# Nanobody Side Chains at the Surface of a 2Fe-2S Ferredoxin

The target was a 2Fe-2S ferredoxin from Reichenbachiellaceae, a member of a family of small iron-sulfur proteins that carry electrons. Its binding site consisted mostly of loops, with a few helical residues, and mixed charged and nonpolar side chains.

Target sequence: MPLVTVKNLHSKTIHCKSKTEKLLSILLEEVDWMHACGGKGRCTTCTAEIVSGEASLGEITEAEKRFINLGKLKSGARLACQAVVTGDVTVQVPESYKLPHQDYSK

The binder was a nanobody of 126 residues, whose three binding loops are called CDR1, CDR2 and CDR3.

Starting nanobody sequence: QVQLVESGGGLVQPGGSLRLSCVASGFTYSPYYLHIMGWFRQAPGKEREGLSRINGDGSGYTSYSDSVKGRFTISRDNAKNTVYLQMNSLKPEDTAVYYCARLEIEIDTGTEYYYWGQGTQVTVSS

This is the structural model for those sequences.
């Protein structure tokens, strides 16, 4: 089963239950992750920067394309609510979306 | 026109409890806006510290800083447009001005708006 590692949360490793789960669902099992729209692809607060394993996240969705066109989603990042995890991936929380009440690492 | 007003602060002895309220007013309901509510505090001469948050999307998702986890509880009453912070087992180190904050996000554009209350003083001293 895929492993999701969050580099700047002390390299926390989360085991996926299947190869069909959204990245956001996996993250929320063990860490706090911002998701103001409830995972509906209608905001960018769930953005994850991809450190490695981008090919394991499936294709960019129409929602992600919209935010790319608006300049709100940068190259090398995915919306966690849109990316389906099919293999091992390492992500990190973007500086701008770090939660002020959570302890992050380098 | 959004206004956040905190209340419920005061003087309390160590080990005591307080419940803070944050009333949100001046909002026009809009299905095109999302929000997250949070509690922060700032002691004199220190940086503002985030304590807790609660999603506005009906999920009831909450999270806490390690410094208050297990002692503080965030909750909401949607009928009253109010968010609460129940603070138990208070310590002198919890002395601070407590602020309610709201992040509003415009759906589909991602534009973000931040709102802050004026604060309420909590003093924990014998």
């Amino acid at each position: 089963m895929p492993l999701v590692t969050v580099k700047n949360l002390h390299s926390k490793t989360i085991h996926c239950k299947s190869k069909t789960e959204k990245l956001l669902s996996i993250l929320l099992e063990e860490v706090d992750w911002m998701h103001a729209c409830g995972g509906k692809g209608r905001c960018t607060t769930c953005t994850a920067e991809i450190v490695s394993g981008e090919a394991s996240l499936g294709e960019i969705t129409e929602a992600e394309k919209r935010f790319i066109n608006l300049g709100k989603l940068k190259s090398g990042a995915r919306l966690a609510c849109q990316a389906v995890v099919t293999g091992d991936v390492t992500v990190q929380v973007p500086e701008s979306y770090k939660l002020p009440h959570q302890d992050y690492s380098k | 026109q959004v206004q956040l007003v905190e209340s419920g602060g005061g003087l309390v002895q160590p080990g005591g409890s307080l419940r803070l309220s944050c009333v949100a007013s001046g909002f026009t309901y809009s299905p095109y806006y999302l929000h997250i509510m949070g509690w922060f505090r700032q002691a004199p001469g220190k940086e503002r510290e985030g304590l807790s948050r609660i999603n506005g999307d009906g999920s009831g998702y909450t999270s806490y800083s390690d410094s208050v986890k297990g002692r503080f509880t965030i909750s909401r009453d949607n009928a009253k447009n109010t968010v609460y912070l129940q603070m138990n087992s208070l310590k002198p180190e919890d002395t601070a001005v407590y602020y309610c904050a709201r992040l509003e996000i415009e759906i589909d554009t991602g534009t973000e708006y931040y709102y802050w209350g004026q604060g309420t003083q909590v003093t924990v001293s014998s």

All structures and outcomes described here were predicted computationally, not measured. Each trial compared one mutation with the baseline, the best design up to that point. Residues are numbered sequentially along each chain, not by an antibody scheme.

## CDR2 and CDR3 against polar and charged residues

Trial 1 made the mutation Tyr61Leu in CDR2. The tyrosine lay against target Leu28, Asp32 and His35 and formed a hydrogen bond with Asp32. The variant ranked about level with the baseline, which was kept. Leucine only grazed His35, and binder Asn55 and Ser63 each lost a contact. These losses did not explain the unchanged rank, but the result suggested that the aromatic ring was dispensable.

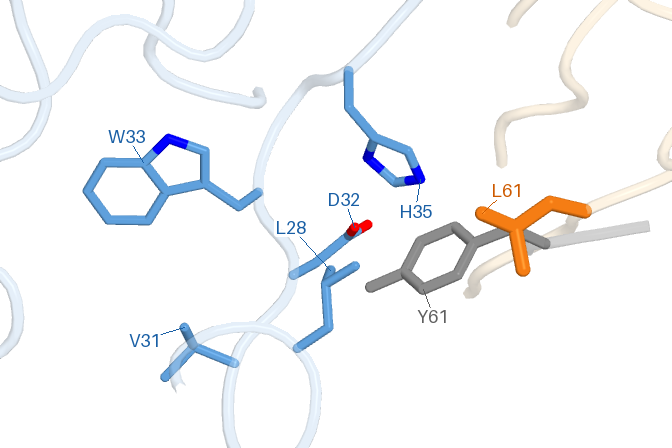
Tyr61Leu is shown with the old side chain in gray, the new one in orange, and target Leu28, Val31, Asp32, Trp33 and His35 in blue. The close-ups each come from a single predicted structure, whose polar contacts are dashed; only those that persist from model to model count as bonds in the text.

Trial 2 introduced Ile107Asp in CDR3, where the isoleucine rested against target Arg42. The variant scored far below the baseline and was set aside. It could not be placed on the target with confidence, so no new contacts could be read. Arginine has a hydrocarbon stem as well as a charged tip, and this position may have needed a nonpolar side chain to lie along it.

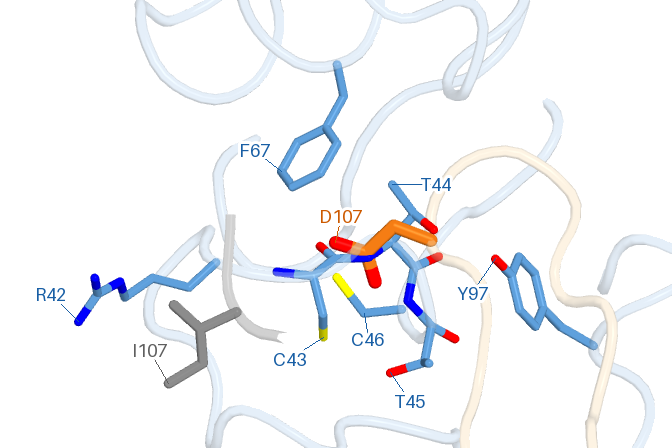
The Ile107Asp variant is laid onto the earlier design's pose, near target residues including Arg42, Cys43, Thr44 and Thr45.

In trial 3, Thr111Asp replaced a CDR3 threonine that made only glancing contact with target Lys72. Computed binding went up, and the variant became the baseline. The aspartate formed a salt bridge with Lys72. That pairing of opposite charges may have contributed, although the gain could also have come from removing threonine, whose branched side chain restricts the shape of a loop.

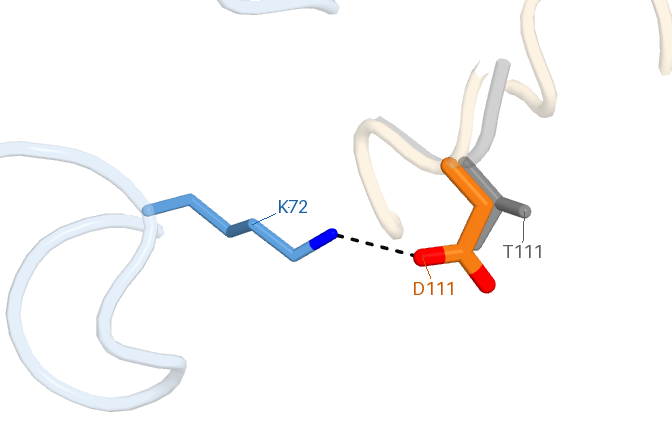
Thr111Asp is shown beside target Lys72.

Trial 4 tested Asn55Ser in CDR2, where the asparagine formed a hydrogen bond with the backbone of target His35. The mutation was predicted to be harmful, and Asn55 stayed. Serine made no consistent contact with the target. Although it can also form hydrogen bonds, it was probably too short to span the gap.

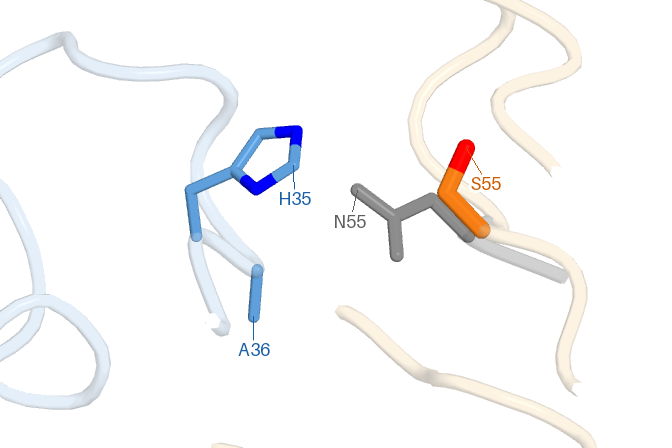
Asn55Ser is shown with target His35 and Ala36.

## CDR1 and CDR3 around the cysteine-bearing loop

Trial 5 made Leu34Thr in CDR1, replacing a leucine that touched target Cys37. This variant ranked better and was carried forward. Threonine kept the Cys37 contact, packed against target Ala36 and formed a hydrogen bond with the Ala36 backbone. Loops often expose backbone groups that lack partners, and a compact side chain bearing a hydroxyl seemed well suited to this one.

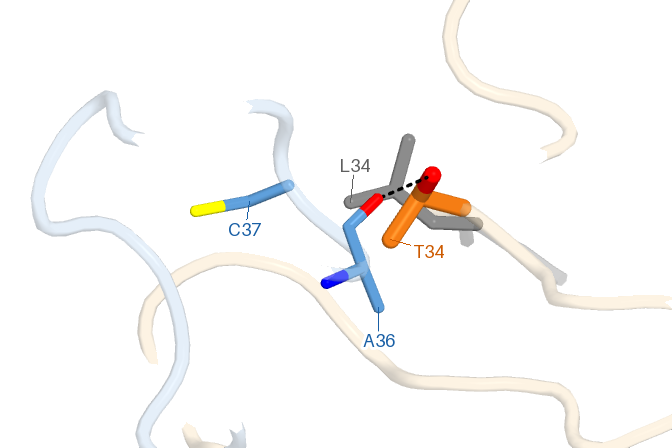
Leu34Thr is shown with target Ala36 and Cys37.

In trial 6, Gly110Phe changed a CDR3 glycine that lightly brushed target Phe67 and Lys72. Computed binding went down sharply, so the glycine was retained. The new ring lay against target Cys43 and Lys72, but binder Ile105 lost its packing against target Thr45, and binder Glu112 lost both its hydrogen bond and its packing with target Tyr97. The added bulk, or the loss of glycine's backbone freedom, probably displaced the neighboring parts of CDR3.

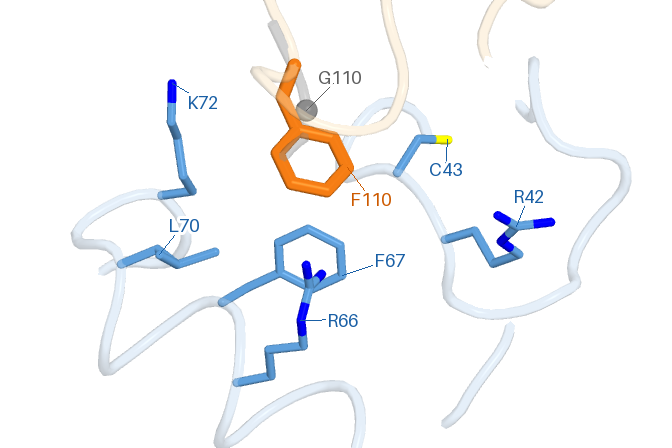
Gly110Phe is shown among target Arg42, Cys43, Arg66, Phe67, Leu70 and Lys72.

Trial 7 applied Ile107Asp to a baseline that now carried Leu34Thr + Thr111Asp, with the isoleucine still against target Arg42. The variant again ranked far worse and was dropped. This time Asp107 was modelled against Arg42 and formed a salt bridge with it. However, binder Asp108 lost its own salt bridge and backbone hydrogen bond to that arginine, and binder Thr34 lost its bond to target Ala36. The adjacent aspartates appeared to compete for one partner, so the new salt bridge came at the expense of existing interactions.

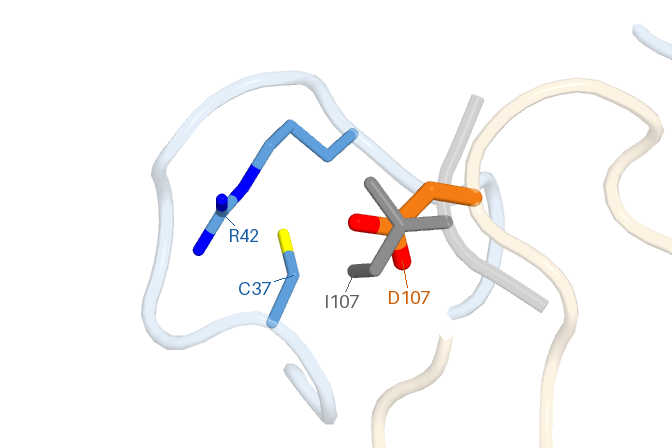
Ile107Asp is shown with target Cys37 and Arg42.

Trial 8 examined Asp108Gln. This CDR3 aspartate formed salt bridges with target Arg42 and Arg66, and its backbone was hydrogen-bonded to that of Arg42. The variant scored below the baseline and was not kept. Glutamine made none of these interactions and only skimmed target Leu70. Because even the backbone bond disappeared, the negative charge had probably helped to hold this stretch of CDR3 in position.

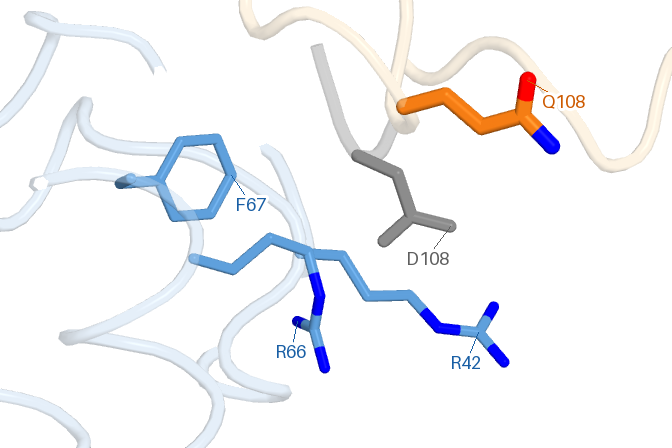
Asp108Gln is shown with target Arg42, Arg66 and Phe67.

In trial 9, Thr34Met replaced the CDR1 threonine that touched target Ala36 and Cys37 and bonded to the Ala36 backbone. The variant ranked worse, and Thr34 remained. Methionine contacted only Cys37, as leucine had. Both larger nonpolar residues thus fared worse than threonine, which supported the inference that small size and a hydroxyl suited this position.

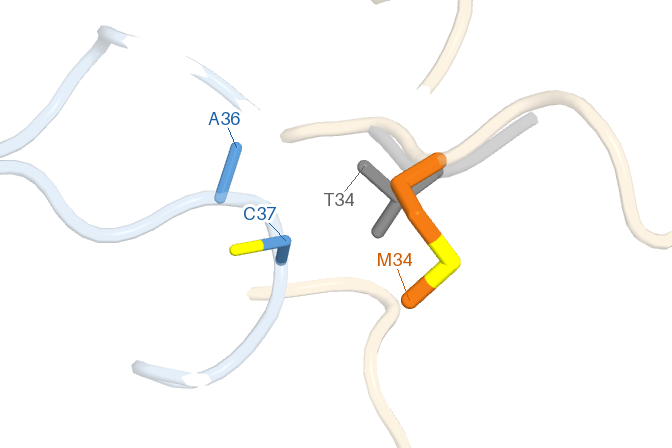
Thr34Met is shown beside target Ala36 and Cys37.

Trial 10 introduced Ile105Asp in CDR3, where the isoleucine sat against target Ala36 and Thr45. The mutation was predicted to be very harmful and was discarded. No reliable binding arrangement emerged, so contacts could not explain the result. One plausible cause was the cost of stripping water from a carboxylate in a place previously filled by hydrocarbon.

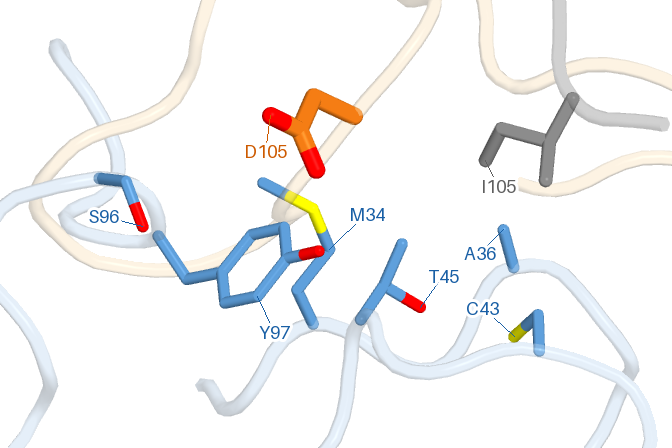
The Ile105Asp variant is laid onto the earlier design's pose, with target Met34, Ala36, Cys43, Thr45, Ser96 and Tyr97.

Trial 11 tested Ile107Leu, exchanging the isoleucine beside target Arg42 for its isomer. The variant scored above the baseline and replaced it. Leucine touched target Cys37 as well as Arg42, although binder Ile105 lost its packing against target Thr45. Unlike aspartate, leucine preserved the nonpolar character of the position, and moving the branch one carbon outward may have improved the fit.

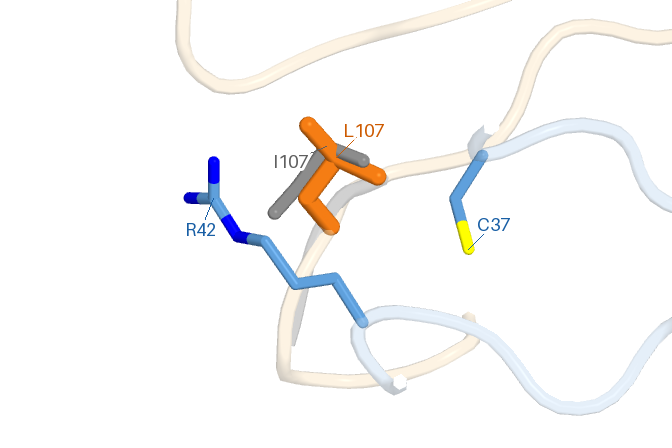
Ile107Leu is shown with target Cys37 and Arg42.

## Polar contacts of CDR2 and CDR3

In trial 12, Asp57Ile changed a CDR2 aspartate that formed a hydrogen bond with the backbone of target Gly38. The variant ranked far worse, and Asp57 was kept. The nanobody was modelled in a different pose, with Ile57 against target Lys98 and Tyr104. An isoleucine side chain cannot form hydrogen bonds, and the shift suggested that the bond to Gly38 had helped to orient the binder.

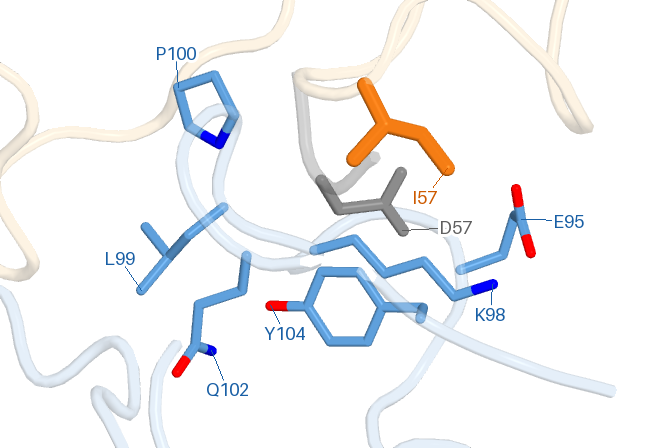
Asp57Ile is shown with the old binder laid onto the new pose, near target residues including Lys98, Leu99, Pro100 and Tyr104.

Trial 13 made Glu112Met in CDR3. The glutamate both lay against target Tyr97 and formed a hydrogen bond with it. Computed binding went down, leaving the baseline unchanged. Methionine preserved the packing but not the bond. Elsewhere, binder Ile105 regained contact with target Thr45, while binder Gly50 lost a backbone hydrogen bond to target Pro100. The polar tip of glutamate probably mattered, though these other shifts made the cause less certain.

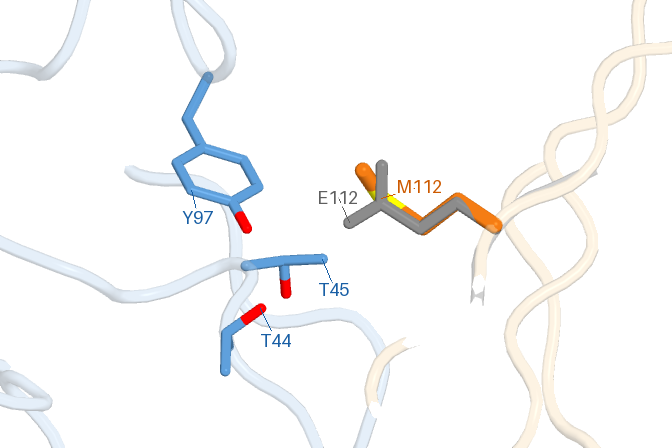
Glu112Met is shown with target Thr44, Thr45 and Tyr97.

Trial 14 examined Arg53Ser in CDR2. The arginine formed a salt bridge with target Asp32, bonded to the backbone of target Trp33, and rested against target Leu99 and His101. The mutation was predicted to be helpful and entered the baseline. Serine made only faint contact with Leu99 and His101, and the backbone bond between binder Gly50 and target Pro100 was lost, so the contacts did not account for the gain. Confining a long, charged side chain at the interface may have cost more than its interactions returned.

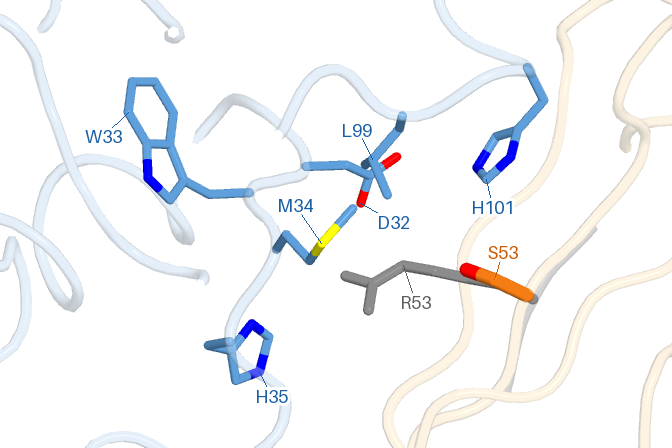
Arg53Ser is shown among target Asp32, Trp33, Met34, His35, Leu99 and His101.

## CDR3 and CDR1 near the target's basic residues

In trial 15, Asp111Tyr replaced the CDR3 aspartate that formed a salt bridge with target Lys72. The mutation was predicted to be harmless but offered no clear gain, so Asp111 stayed. Tyrosine scarcely reached Lys72, and binder Thr109 lost its backbone hydrogen bond to that lysine, while binder Asp108 gained packing against target Arg42. These changes may have offset one another. In this background, the salt bridge did not appear essential.

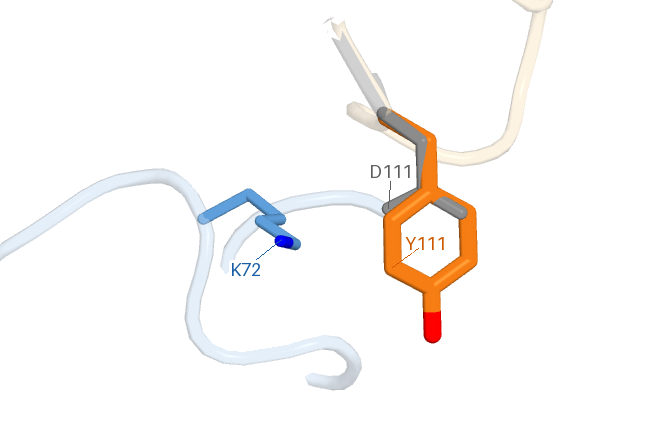
Asp111Tyr is shown beside target Lys72.

Trial 16 tested Pro31Gly in CDR1, where the proline had marginal contact with target Arg42. The variant ranked about the same, and the baseline was retained. Glycine had no persistent contact with the target. Tolerance of both a rigid and a very flexible residue suggested that this position contributed little to the interface.

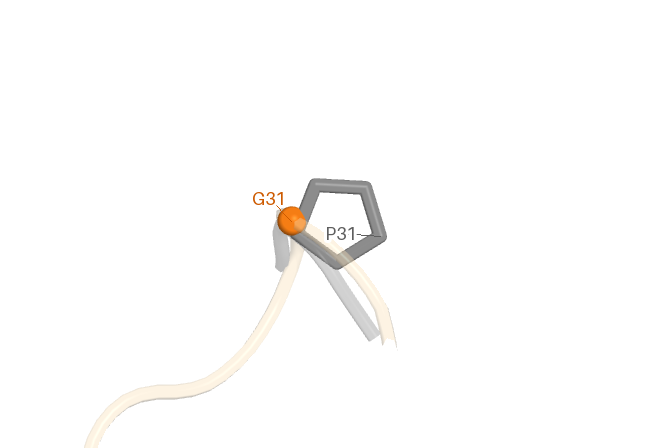
Pro31Gly is shown with no target residue close enough to be drawn.

## The whole interface

The best design carried Leu34Thr + Arg53Ser + Ile107Leu + Thr111Asp. It ranked far better than the starting nanobody, and its interface was predicted with confidence.

Final nanobody sequence: QVQLVESGGGLVQPGGSLRLSCVASGFTYSPYYTHIMGWFRQAPGKEREGLSSINGDGSGYTSYSDSVKGRFTISRDNAKNTVYLQMNSLKPEDTAVYYCARLEIELDTGDEYYYWGQGTQVTVSS

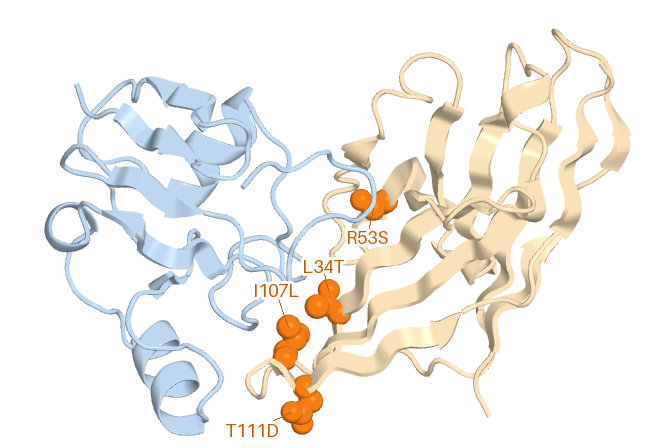
The whole final complex is shown with the target in pale blue, the binder in pale orange, and the side chains that differ from the start as orange spheres.

Along the target loop from His35 to Gly38, the predictions favored polar side chains able to reach the backbone. Binder Asn55 bonded to target His35, binder Thr34 to target Ala36, and binder Asp57 to target Gly38. Every alternative tried at these positions ranked worse.

In CDR3, they favored a nonpolar residue at 107, preferably leucine, followed by Asp108, so that target Arg42 received packing from one and a countercharge from the other. They also favored isoleucine over aspartate at 105, glycine over phenylalanine at 110, and a hydrogen-bonding glutamate at 112 facing target Tyr97. At binder position 111, aspartate ranked above threonine, although tyrosine did about as well.

Elsewhere on the binder, a small serine was preferred to arginine at 53, and positions 31 and 61 each tolerated the one substitution tried. Binder Ile36 contacted target Met34 and Ala36, while framework residues Phe40, Ser63 and Ser65 together met target Asp32, Pro100 and His101, but none of these binder positions was varied.

The predictions argued most strongly against negative charge at binder positions 105 and 107, a bulky ring at 110, and a nonpolar replacement for Asp57. They favored side chains that suited their surroundings, and an added salt bridge or a larger side chain did not by itself improve computed binding.